# Side chains at the interface of a minibinder and UPF0225 protein A9404_11285

The target, bacterial UPF0225 protein A9404_11285: MAESLCPCGSGKAYAACCGRFIDAGALPETAEQLMRSRYTAFTQAHAPYLLDTWHERTRPAQLDLDEGEPVKWLGLRIDKVAAGGAADTHGEVCFLARWRVGGGKAQRLQECSRFERVDGRWFYVDGDIGA

The starting minibinder, 91 residues long: MSEVERRLKERMNELLEDYGIELSDSEFYDVLHGMRVHLIMQYGLSSNSEKQLDFLENGKDPRKKREFKKIMLYTLFQNGYIDHFSDDDDQ

Modelled complex:
Amino acid sequence: MAESLCPCGSGKAYAACCGRFIDAGALPETAEQLMRSRYTAFTQAHAPYLLDTWHERTRPAQLDLDEGEPVKWLGLRIDKVAAGGAADTHGEVCFLARWRVGGGKAQRLQECSRFERVDGRWFYVDGDIGA
Amino acid sequence: MSEVERRLKERMNELLEDYGIELSDSEFYDVLHGMRVHLIMQYGLSSNSEKQLDFLENGKDPRKKREFKKIMLYTLFQNGYIDHFSDDDDQ
């Protein structure tokens, strides 16, 4: 699958993009890399990766991703990145995600997600919708 | 519609009462589908109707209920069932 494009919409092959973090165990260097990898992990229903990258303060006790009708993911667009670089401890990434459930209408999520670095690792904290 | 879904729709309509909204069955399913990714990505909340009903009836975190309501309103707006959405509707 080295030539499949990454679901995160970066334009890179999955293995050279989010697959580095999800499959190969590399740590994201920036909040944006983490955000893209979490989107990709959602498209894969990869609960272990999602829980492992969720800040413990906000992490759910469990994550059940295979319930209900299948989600068809339609894409990700990054709209804004504030801080979250290799030297930062906090970051914000605003994005638009699109999906569809069953034969229903296409749906949109706009969120500005907050990230924190703890002991050299980036974690998702929470976010604001409709931004 | 199952009994669980009927009760869930009732709890959701209670949250929407001050907006004068009462969901039809079709609107209810559009809202459930549209909220699904928000609930999972932001809160890790299940898309299982029994778990959602339990959360609305027995949940102790008022912040999560406010966010659930906000996500419902956003979803209704995105689906064209209401004309406006604003984060400042709740204090």

The site centres on a hydrophobic patch of the target, formed by strand residues Val71, Trp73, Trp99 and Leu109 and helix residue Phe42. Binder helix 2 lies across it. On one side, binder helix 4 meets the target around Arg108 and Ile129. On the other, the binder's helix 3 and the loop before it face an acidic target loop containing Asp64 and Glu67.

All structures and outcomes here are computed predictions, with no assay behind them. Each step makes one or more replacements in the template, the best design so far, and is judged against it.

## The edges of the site

Q: Does predicted binding get worse or better with Asn48Asp + Lys70Arg?

A: Most likely neither. In the binder's loop, Asp48 sits closer to target Glu67 than the asparagine does, although both side chains are now acidic. On helix 4, Lys70 rests against target Ile129, whereas Arg70 keeps the charge but only grazes target Gly127 and Ile129. The template stays as it is.

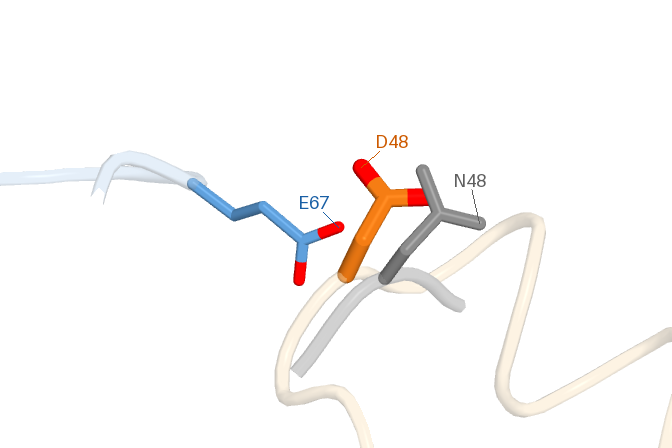
Asn48Asp beside target Glu67, with the old side chain in gray, the new one in orange and the target in blue. Here and below, any dashes link polar atoms that lie close in one sampled model; some don't hold up in repeat predictions, and the text doesn't count them.

## Helix 2 and the hydrophobic patch

Q: Should I worry that Tyr43Met might wreck predicted binding?

A: No, it is expected to enhance it, and Met43 enters the template. Both the ring and the slimmer, flexible methionine make only glancing contact with target Trp54 and Pro60, so direct contacts do not explain the gain.

Elsewhere on helix 2, binder His33, Val37 and Gln42 gain contact with target Gln107, Val71 and Ile129 respectively, while binder Arg36, Gln78 and Asn79 lose contacts. Methionine may let the helix settle differently.

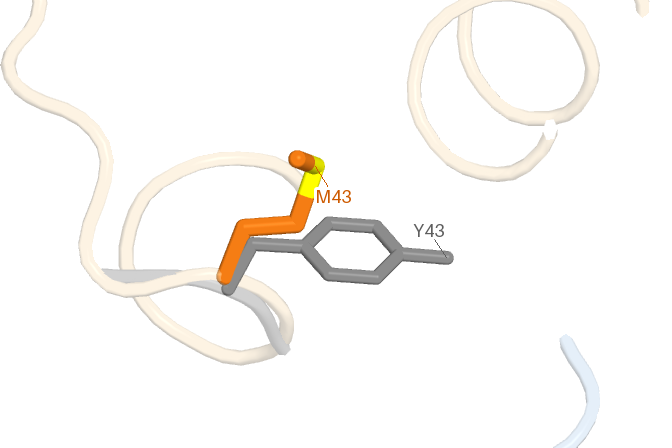
Tyr43Met, with no target residue near enough to be drawn.

Q: Should I expect Val37Leu + His38Ile to boost binding?

A: Yes, a boost is predicted, and both replacements are carried forward. Binder Leu37 covers target Val71, Trp73 and Trp99, as valine does. Binder Ile38 keeps histidine's contact with target Leu109 and adds Trp99, which binder Met41 now reaches too. Binder Tyr74 also gains a hydrogen bond to the backbone of target Arg108.

More hydrocarbon and the removal of a polar ring plausibly suit this greasy surface, though the step cannot divide the credit.

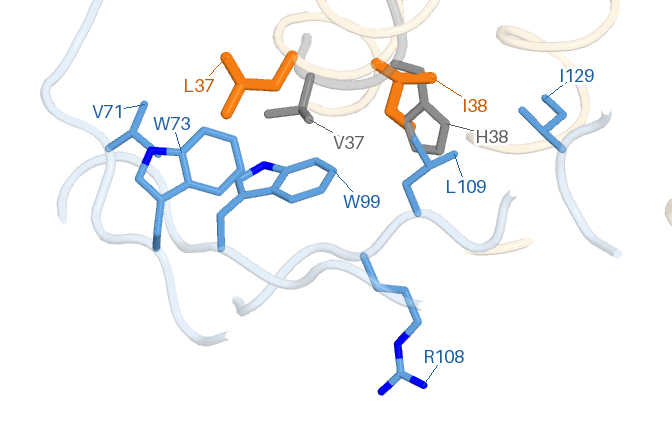
Val37Leu + His38Ile with target Val71, Trp73, Trp99 and Leu109.

Q: Is binding predicted to get worse or better with His33Glu?

A: Neither, most likely. Binder His33 only brushes target Gln107, and glutamate is just as loosely placed near target Val101, Gly104 and Gln107. This position seems peripheral enough to accept a charge. The template keeps histidine.

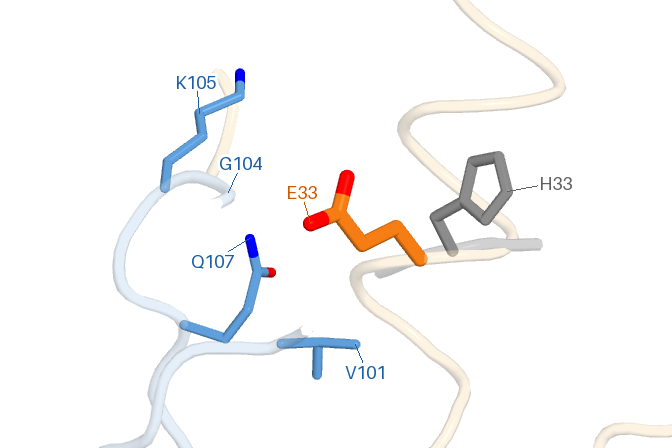
His33Glu near target Val101, Gly104, Lys105 and Gln107.

Q: I'm worried Met41Ile might wreck modelled binding. Should I be?

A: No, in the model it seems to leave binding alone. Binder Met41 nestles among target Phe42, Trp73, Trp99 and Leu109, and the shorter, branched isoleucine reaches all of these except Trp73. A hydrophobic side chain of similar volume apparently serves about as well. Met41 remains in the template.

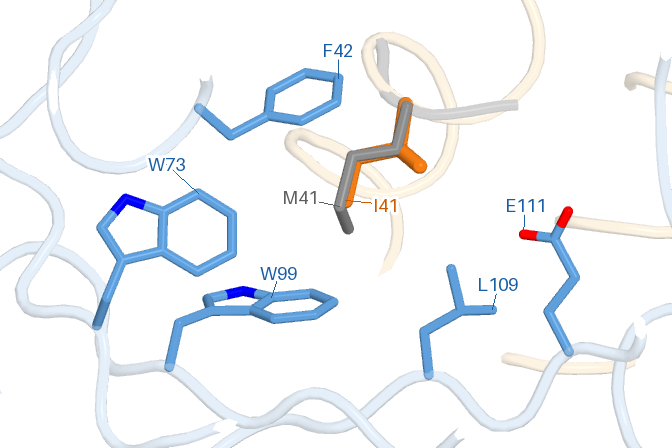
Met41Ile among target Phe42, Trp73, Trp99, Leu109 and Glu111.

## Around target Glu111 and Gly127

Q: Should I expect a boost in binding from Glu67Lys on the binder?

A: Yes, the prediction is a boost, and Lys67 joins the template. The glutamate, on helix 4, has no lasting contact with the target, while lysine forms a hydrogen bond to the backbone of target Gly127.

Lysine can donate to a backbone carbonyl, which a carboxylate cannot. This probably helps outweigh losses elsewhere, including the hydrogen bond from binder Gln42 to target Tyr124.

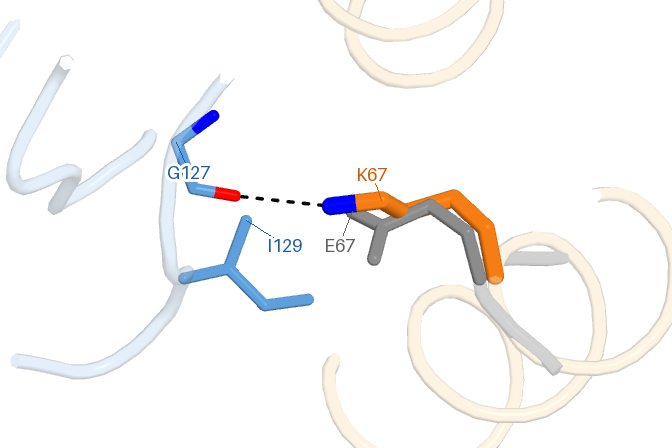
Glu67Lys with target Gly127 and Ile129.

Q: Can you tell me whether predicted binding gets worse or better with Met41Trp?

A: Worse, most likely, so the template keeps Met41. Tryptophan retains target Phe42 and Leu109, reaches target Met35, Arg38, Tyr39 and Phe95, and hydrogen-bonds to target Glu111. However, it gives up methionine's contacts with target Trp73 and Trp99.

Since isoleucine keeps the Trp99 contact and is tolerated, the pocket seems to favor a medium-sized side chain that stays on this patch. A rigid indole can touch more of the target and still fit less well.

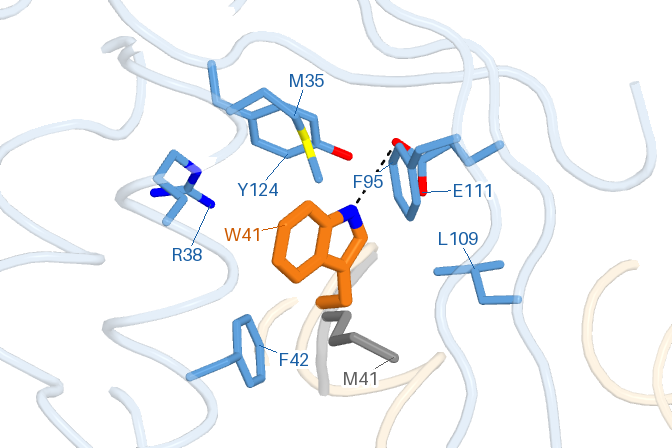
Met41Trp among target Met35, Arg38, Phe42, Phe95, Leu109 and Glu111.

Q: Is there reason to fear that Gln42Tyr + Asn79Gln might spoil predicted binding?

A: Yes, binding is predicted to worsen, and neither replacement is kept. On helix 2, Gln42 hydrogen-bonds to target Glu111 and leans on target Ile129. Tyrosine touches both but bonds to the backbone of target Gly127 instead, and binder Lys67 loses its own bond there. On helix 4, Gln79 lacks asparagine's faint contact with target Lys105.

Competition between Tyr42 and Lys67 is a plausible cause, but neither replacement is tested alone.

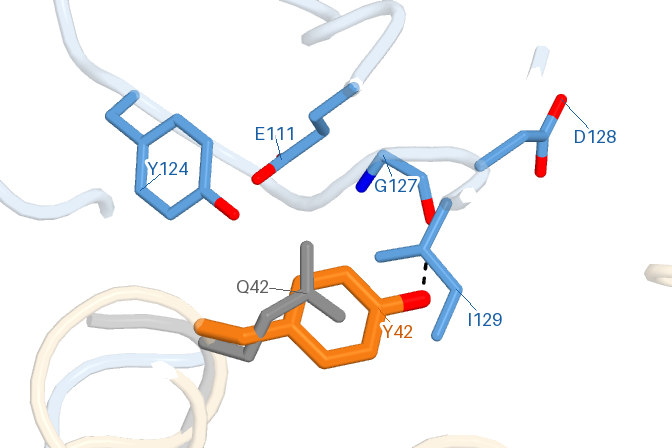
Gln42Tyr with target Glu111, Tyr124, Gly127, Asp128 and Ile129.

## The acidic target loop

Q: Should I expect Ser47His to strengthen binding?

A: No, expect no change. Binder Ser47 has no steady partner in this template, and histidine extends from the loop to lie against target Glu67. Contact with a flexible, charged side chain at the rim may be worth little. Serine stays.

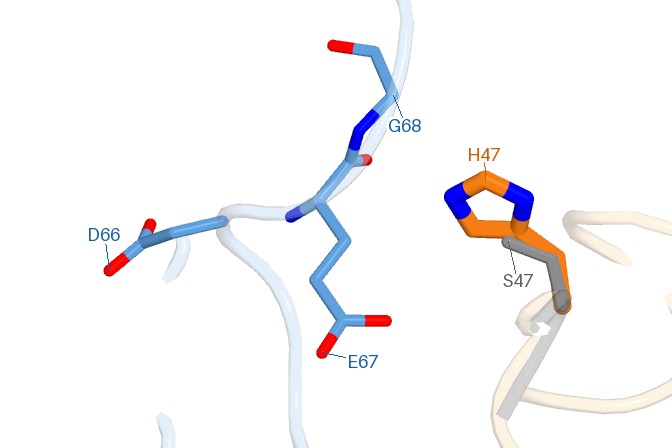
Ser47His beside target Asp66, Glu67 and Gly68.

## Along target Gln107, Arg108 and Ile129

Q: Does Gln78Tyr make modelled binding worse or better?

A: Most likely worse. Gln78, on binder helix 4, hydrogen-bonds to the backbone of target Arg108, whereas tyrosine simply lies against that residue. The ring's contact appears to be a poor exchange for a well-placed amide, and the template retains glutamine.

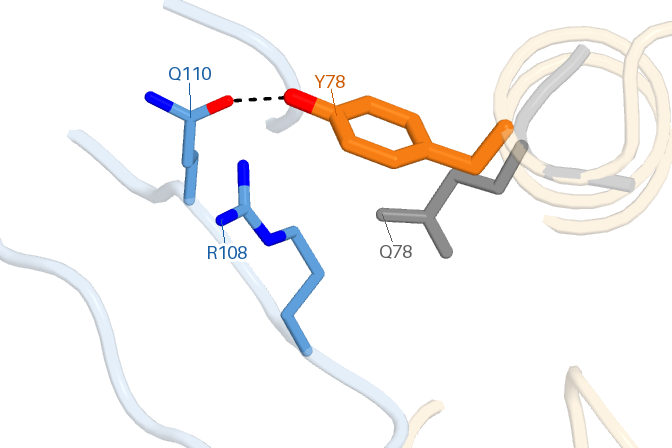
Gln78Tyr with target Arg108 and Gln110.

Q: Should I be concerned about Ile71Met harming predicted binding?

A: Yes, weaker binding is predicted, and Ile71 stays. Either side chain on helix 4 only skims target Ile129, so the local contact does not explain the decline.

Farther away, binder Leu37 loses target Val71 and binder Ile38 loses target Trp99, although binder Asp30 gains a salt bridge to target Lys105. The branched isoleucine may help hold the binder's helices in position over the patch.

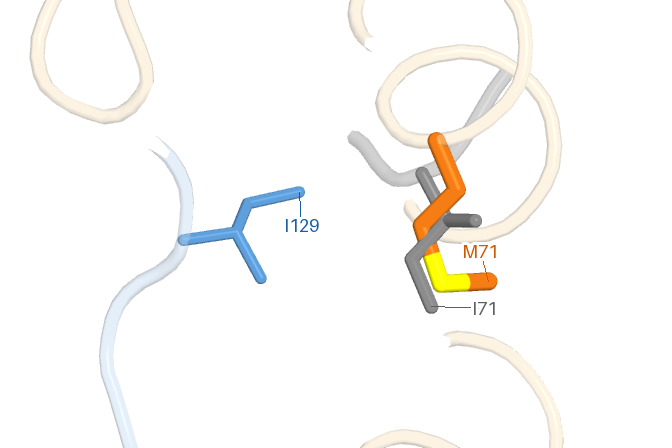
Ile71Met next to target Ile129.

Q: Can I expect Gly34Ile to boost binding?

A: No, expect a decline. Gly34, on binder helix 2, hardly meets target Gln107. Isoleucine presses against it, but the backbone of binder His33 loses its hydrogen bond to that glutamine, and binder Arg36 comes away from target Gly68. Having no side chain may let the helix approach closely here. Glycine is retained.

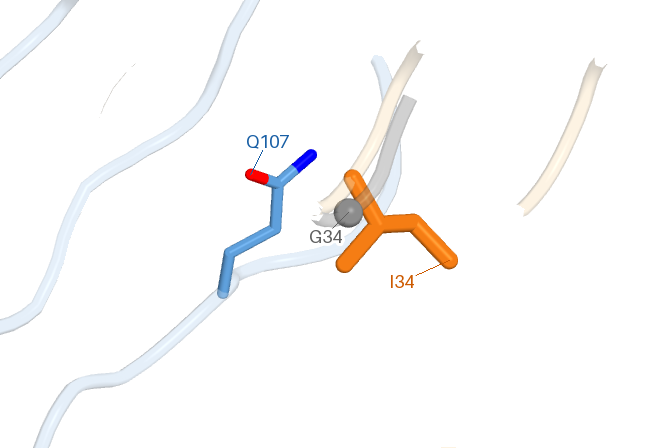
Gly34Ile next to target Gln107.

Q: Which way does predicted binding go with Ile71Arg, worse or better?

A: Far worse, most likely, and the template is unchanged. Arginine makes fuller contact with target Ile129 than isoleucine does, but the hydrogen bonds from binder Lys67 to target Gly127 and from the binder's His33 backbone to target Gln107 disappear.

Like methionine, arginine may lack the compact shape this position needs. It also puts a positive charge one helical turn from Lys67, which could explain the larger penalty.

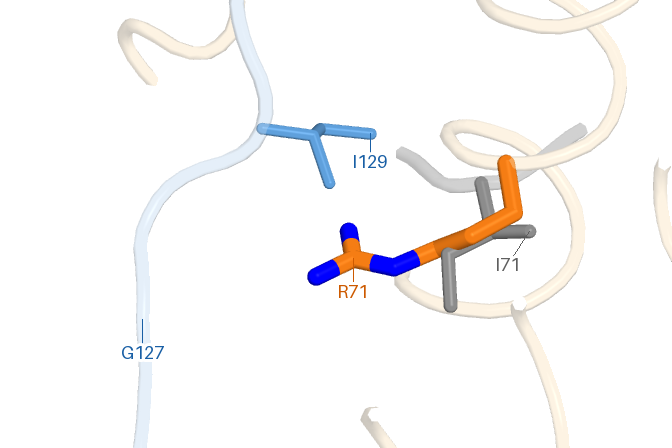
Ile71Arg with target Gly127 and Ile129.

## The hydrophobic patch and its flanks

Q: I'm worried that Leu37Val + Ser47Pro might wreck predicted binding. Should I be?

A: Yes, binding is expected to worsen, so the pair is not kept. Binder Val37 touches target Val71, Trp73 and Trp99 just as leucine does, but binder Met41 shifts from target Trp99 toward Phe95. Binder Pro47 gains a contact with target Glu67 that serine lacks.

A smaller residue on the patch, a loop constrained by proline, or both together could be responsible.

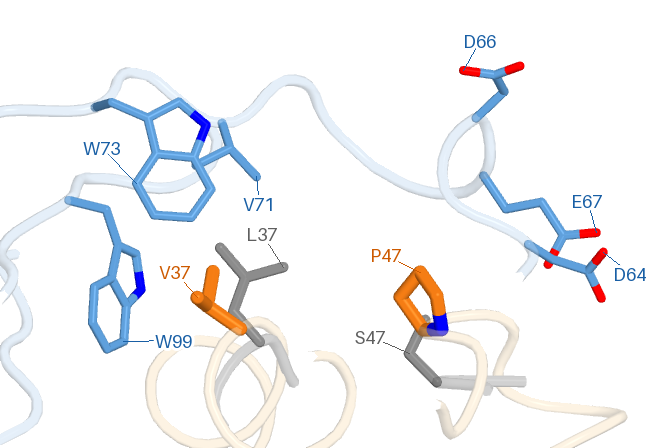
Leu37Val + Ser47Pro with target Glu67, Val71, Trp73 and Trp99.

Q: Should I expect Leu37Val + Ile40Leu to improve binding?

A: No, expect about the same, with no change of template. Val37 again keeps target Val71, Trp73 and Trp99. One turn along helix 2, Ile40 lightly borders target Phe42, Trp54 and Leu63 through Leu65, while Leu40 settles onto target Leu65.

Either valine costs little at position 37, or Leu40 makes up for it. The comparison cautions against blaming valine alone for the previous step.

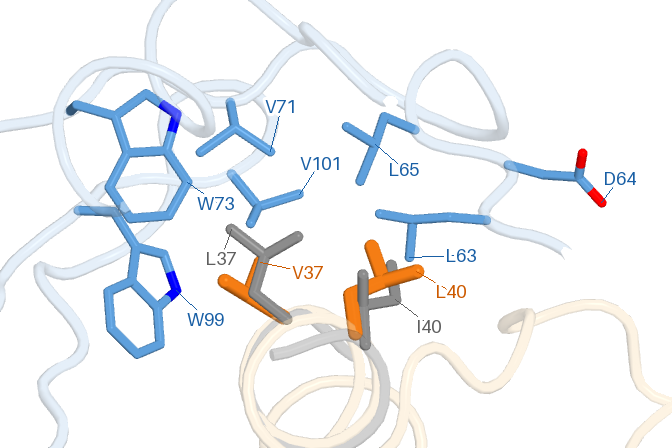
Leu37Val + Ile40Leu with target Leu63, Leu65, Val71, Trp73 and Trp99.

Q: Is computed binding worse or better with Ile71Tyr + Tyr74Trp?

A: Worse, most likely, and neither enters the template. Binder Tyr71 sits more firmly on target Ile129 than isoleucine does. Binder Trp74 keeps tyrosine's contacts with target Leu109, Ile129 and Gly130 and adds Arg108, but loses the hydrogen bond to the backbone of target Gln110.

As with Ile71Met, binder Leu37 and Ile38 lose target Val71 and Trp99 respectively. That shift or the missing bond may matter, and the pair does not separate them.

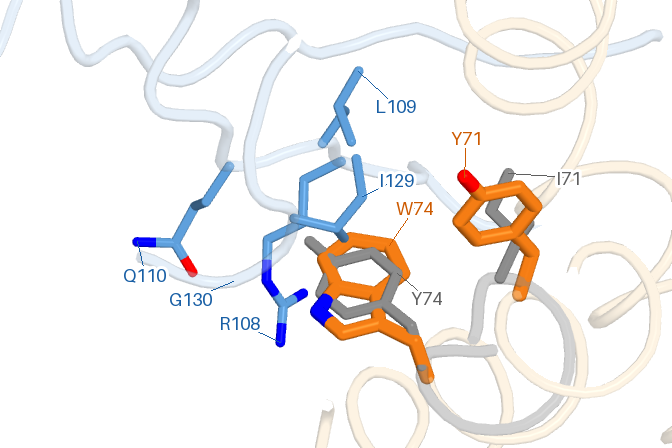
Ile71Tyr + Tyr74Trp with target Arg108, Leu109, Gln110, Ile129 and Gly130.

Q: Need I worry about Arg63His damaging predicted binding?

A: No, it seems to leave modelled binding alone. Neither arginine nor histidine makes a persistent target contact from this part of binder helix 4, so there is probably little to gain or lose. The template keeps Arg63.

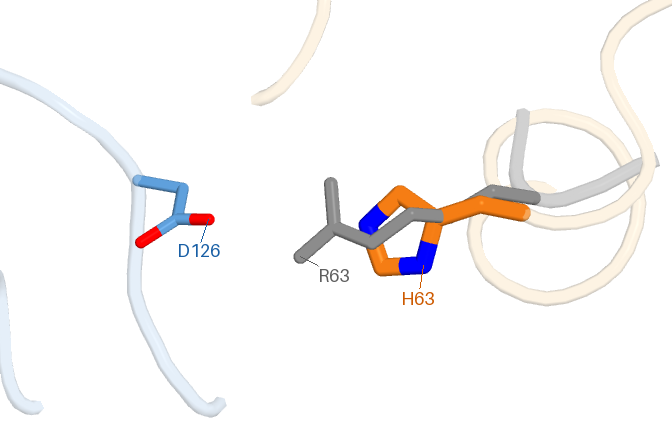
Arg63His near target Asp126.

Q: Should I expect stronger binding from Leu37Ser?

A: No, a decline is predicted, and Leu37 stays. Serine still meets target Trp73 and Trp99 but falls short of target Val71, which leucine and valine both reach. A small polar side chain presumably leaves the patch poorly covered, and shielding a hydroxyl from water is costly unless it finds a partner.

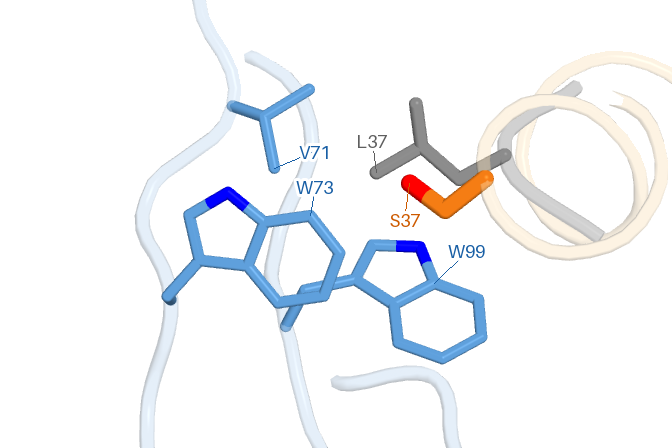
Leu37Ser with target Val71, Trp73 and Trp99.

Q: Can you tell me whether Gly44Trp makes predicted binding worse or better?

A: Worse, most likely, so glycine remains. Binder Gly44, just past helix 2, lies loosely near target Trp54, Pro60, Gln62 and Leu63. Tryptophan lodges against target Thr58, Arg59 and Pro60, while binder Leu37 parts from target Val71 and binder Ile38 from target Trp99. Bulk at the end of the helix may lever it out of its seat.

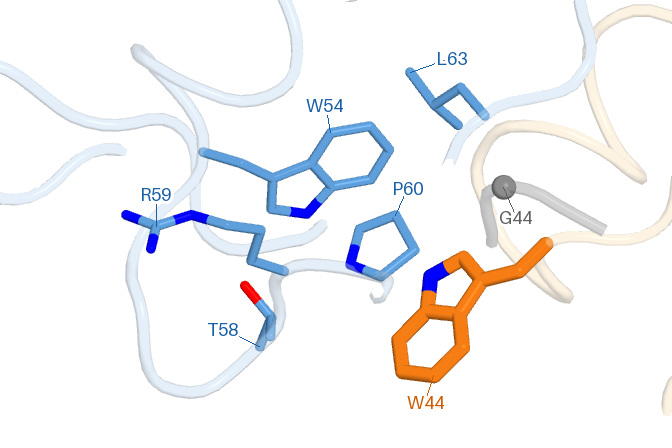
Gly44Trp with target Trp54, Thr58, Arg59, Pro60 and Leu63.

## The whole interface

The best design overall carries Val37Leu + His38Ile + Tyr43Met + Glu67Lys. It is predicted to bind far better than the start, and its interface is modelled with confidence.

Its sequence: MSEVERRLKERMNELLEDYGIELSDSEFYDVLHGMRLILIMQMGLSSNSEKQLDFLENGKDPRKKRKFKKIMLYTLFQNGYIDHFSDDDDQ

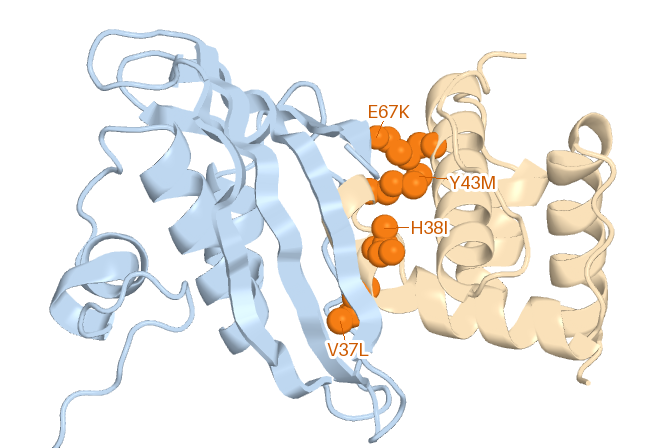
The final complex, with the target in pale blue, the binder in pale orange and the side chains that differ from the start as orange spheres.

At the centre, the predictions favor medium-sized, nonaromatic hydrophobic side chains at binder positions 37, 38 and 41, covering target Phe42, Val71, Trp73, Trp99 and Leu109. Leu37 and Ile38 are favored as a pair, and position 41 accepts methionine or isoleucine.

Around that centre, they favor side chains that hydrogen-bond, especially to the target's backbone. Binder Lys67, Tyr74 and Gln78 reach the backbone of target Gly127, Gln110 and Arg108 respectively, while binder Gln42 bonds to target Glu111. The evidence is clearest for positions 67 and 78, each replaced alone. Binder Met43 and Ile71 are also preferred despite scant target contact, whereas positions such as 33 and 63 tolerate the replacements tried.

The predictions argue against bulk at binder Gly34 and Gly44, serine at 37, large rings at 41 and 78, and above all arginine at 71. They favor keeping helix 2 seated on the hydrophobic patch, with its flanking backbone hydrogen bonds intact, over adding contact through larger side chains.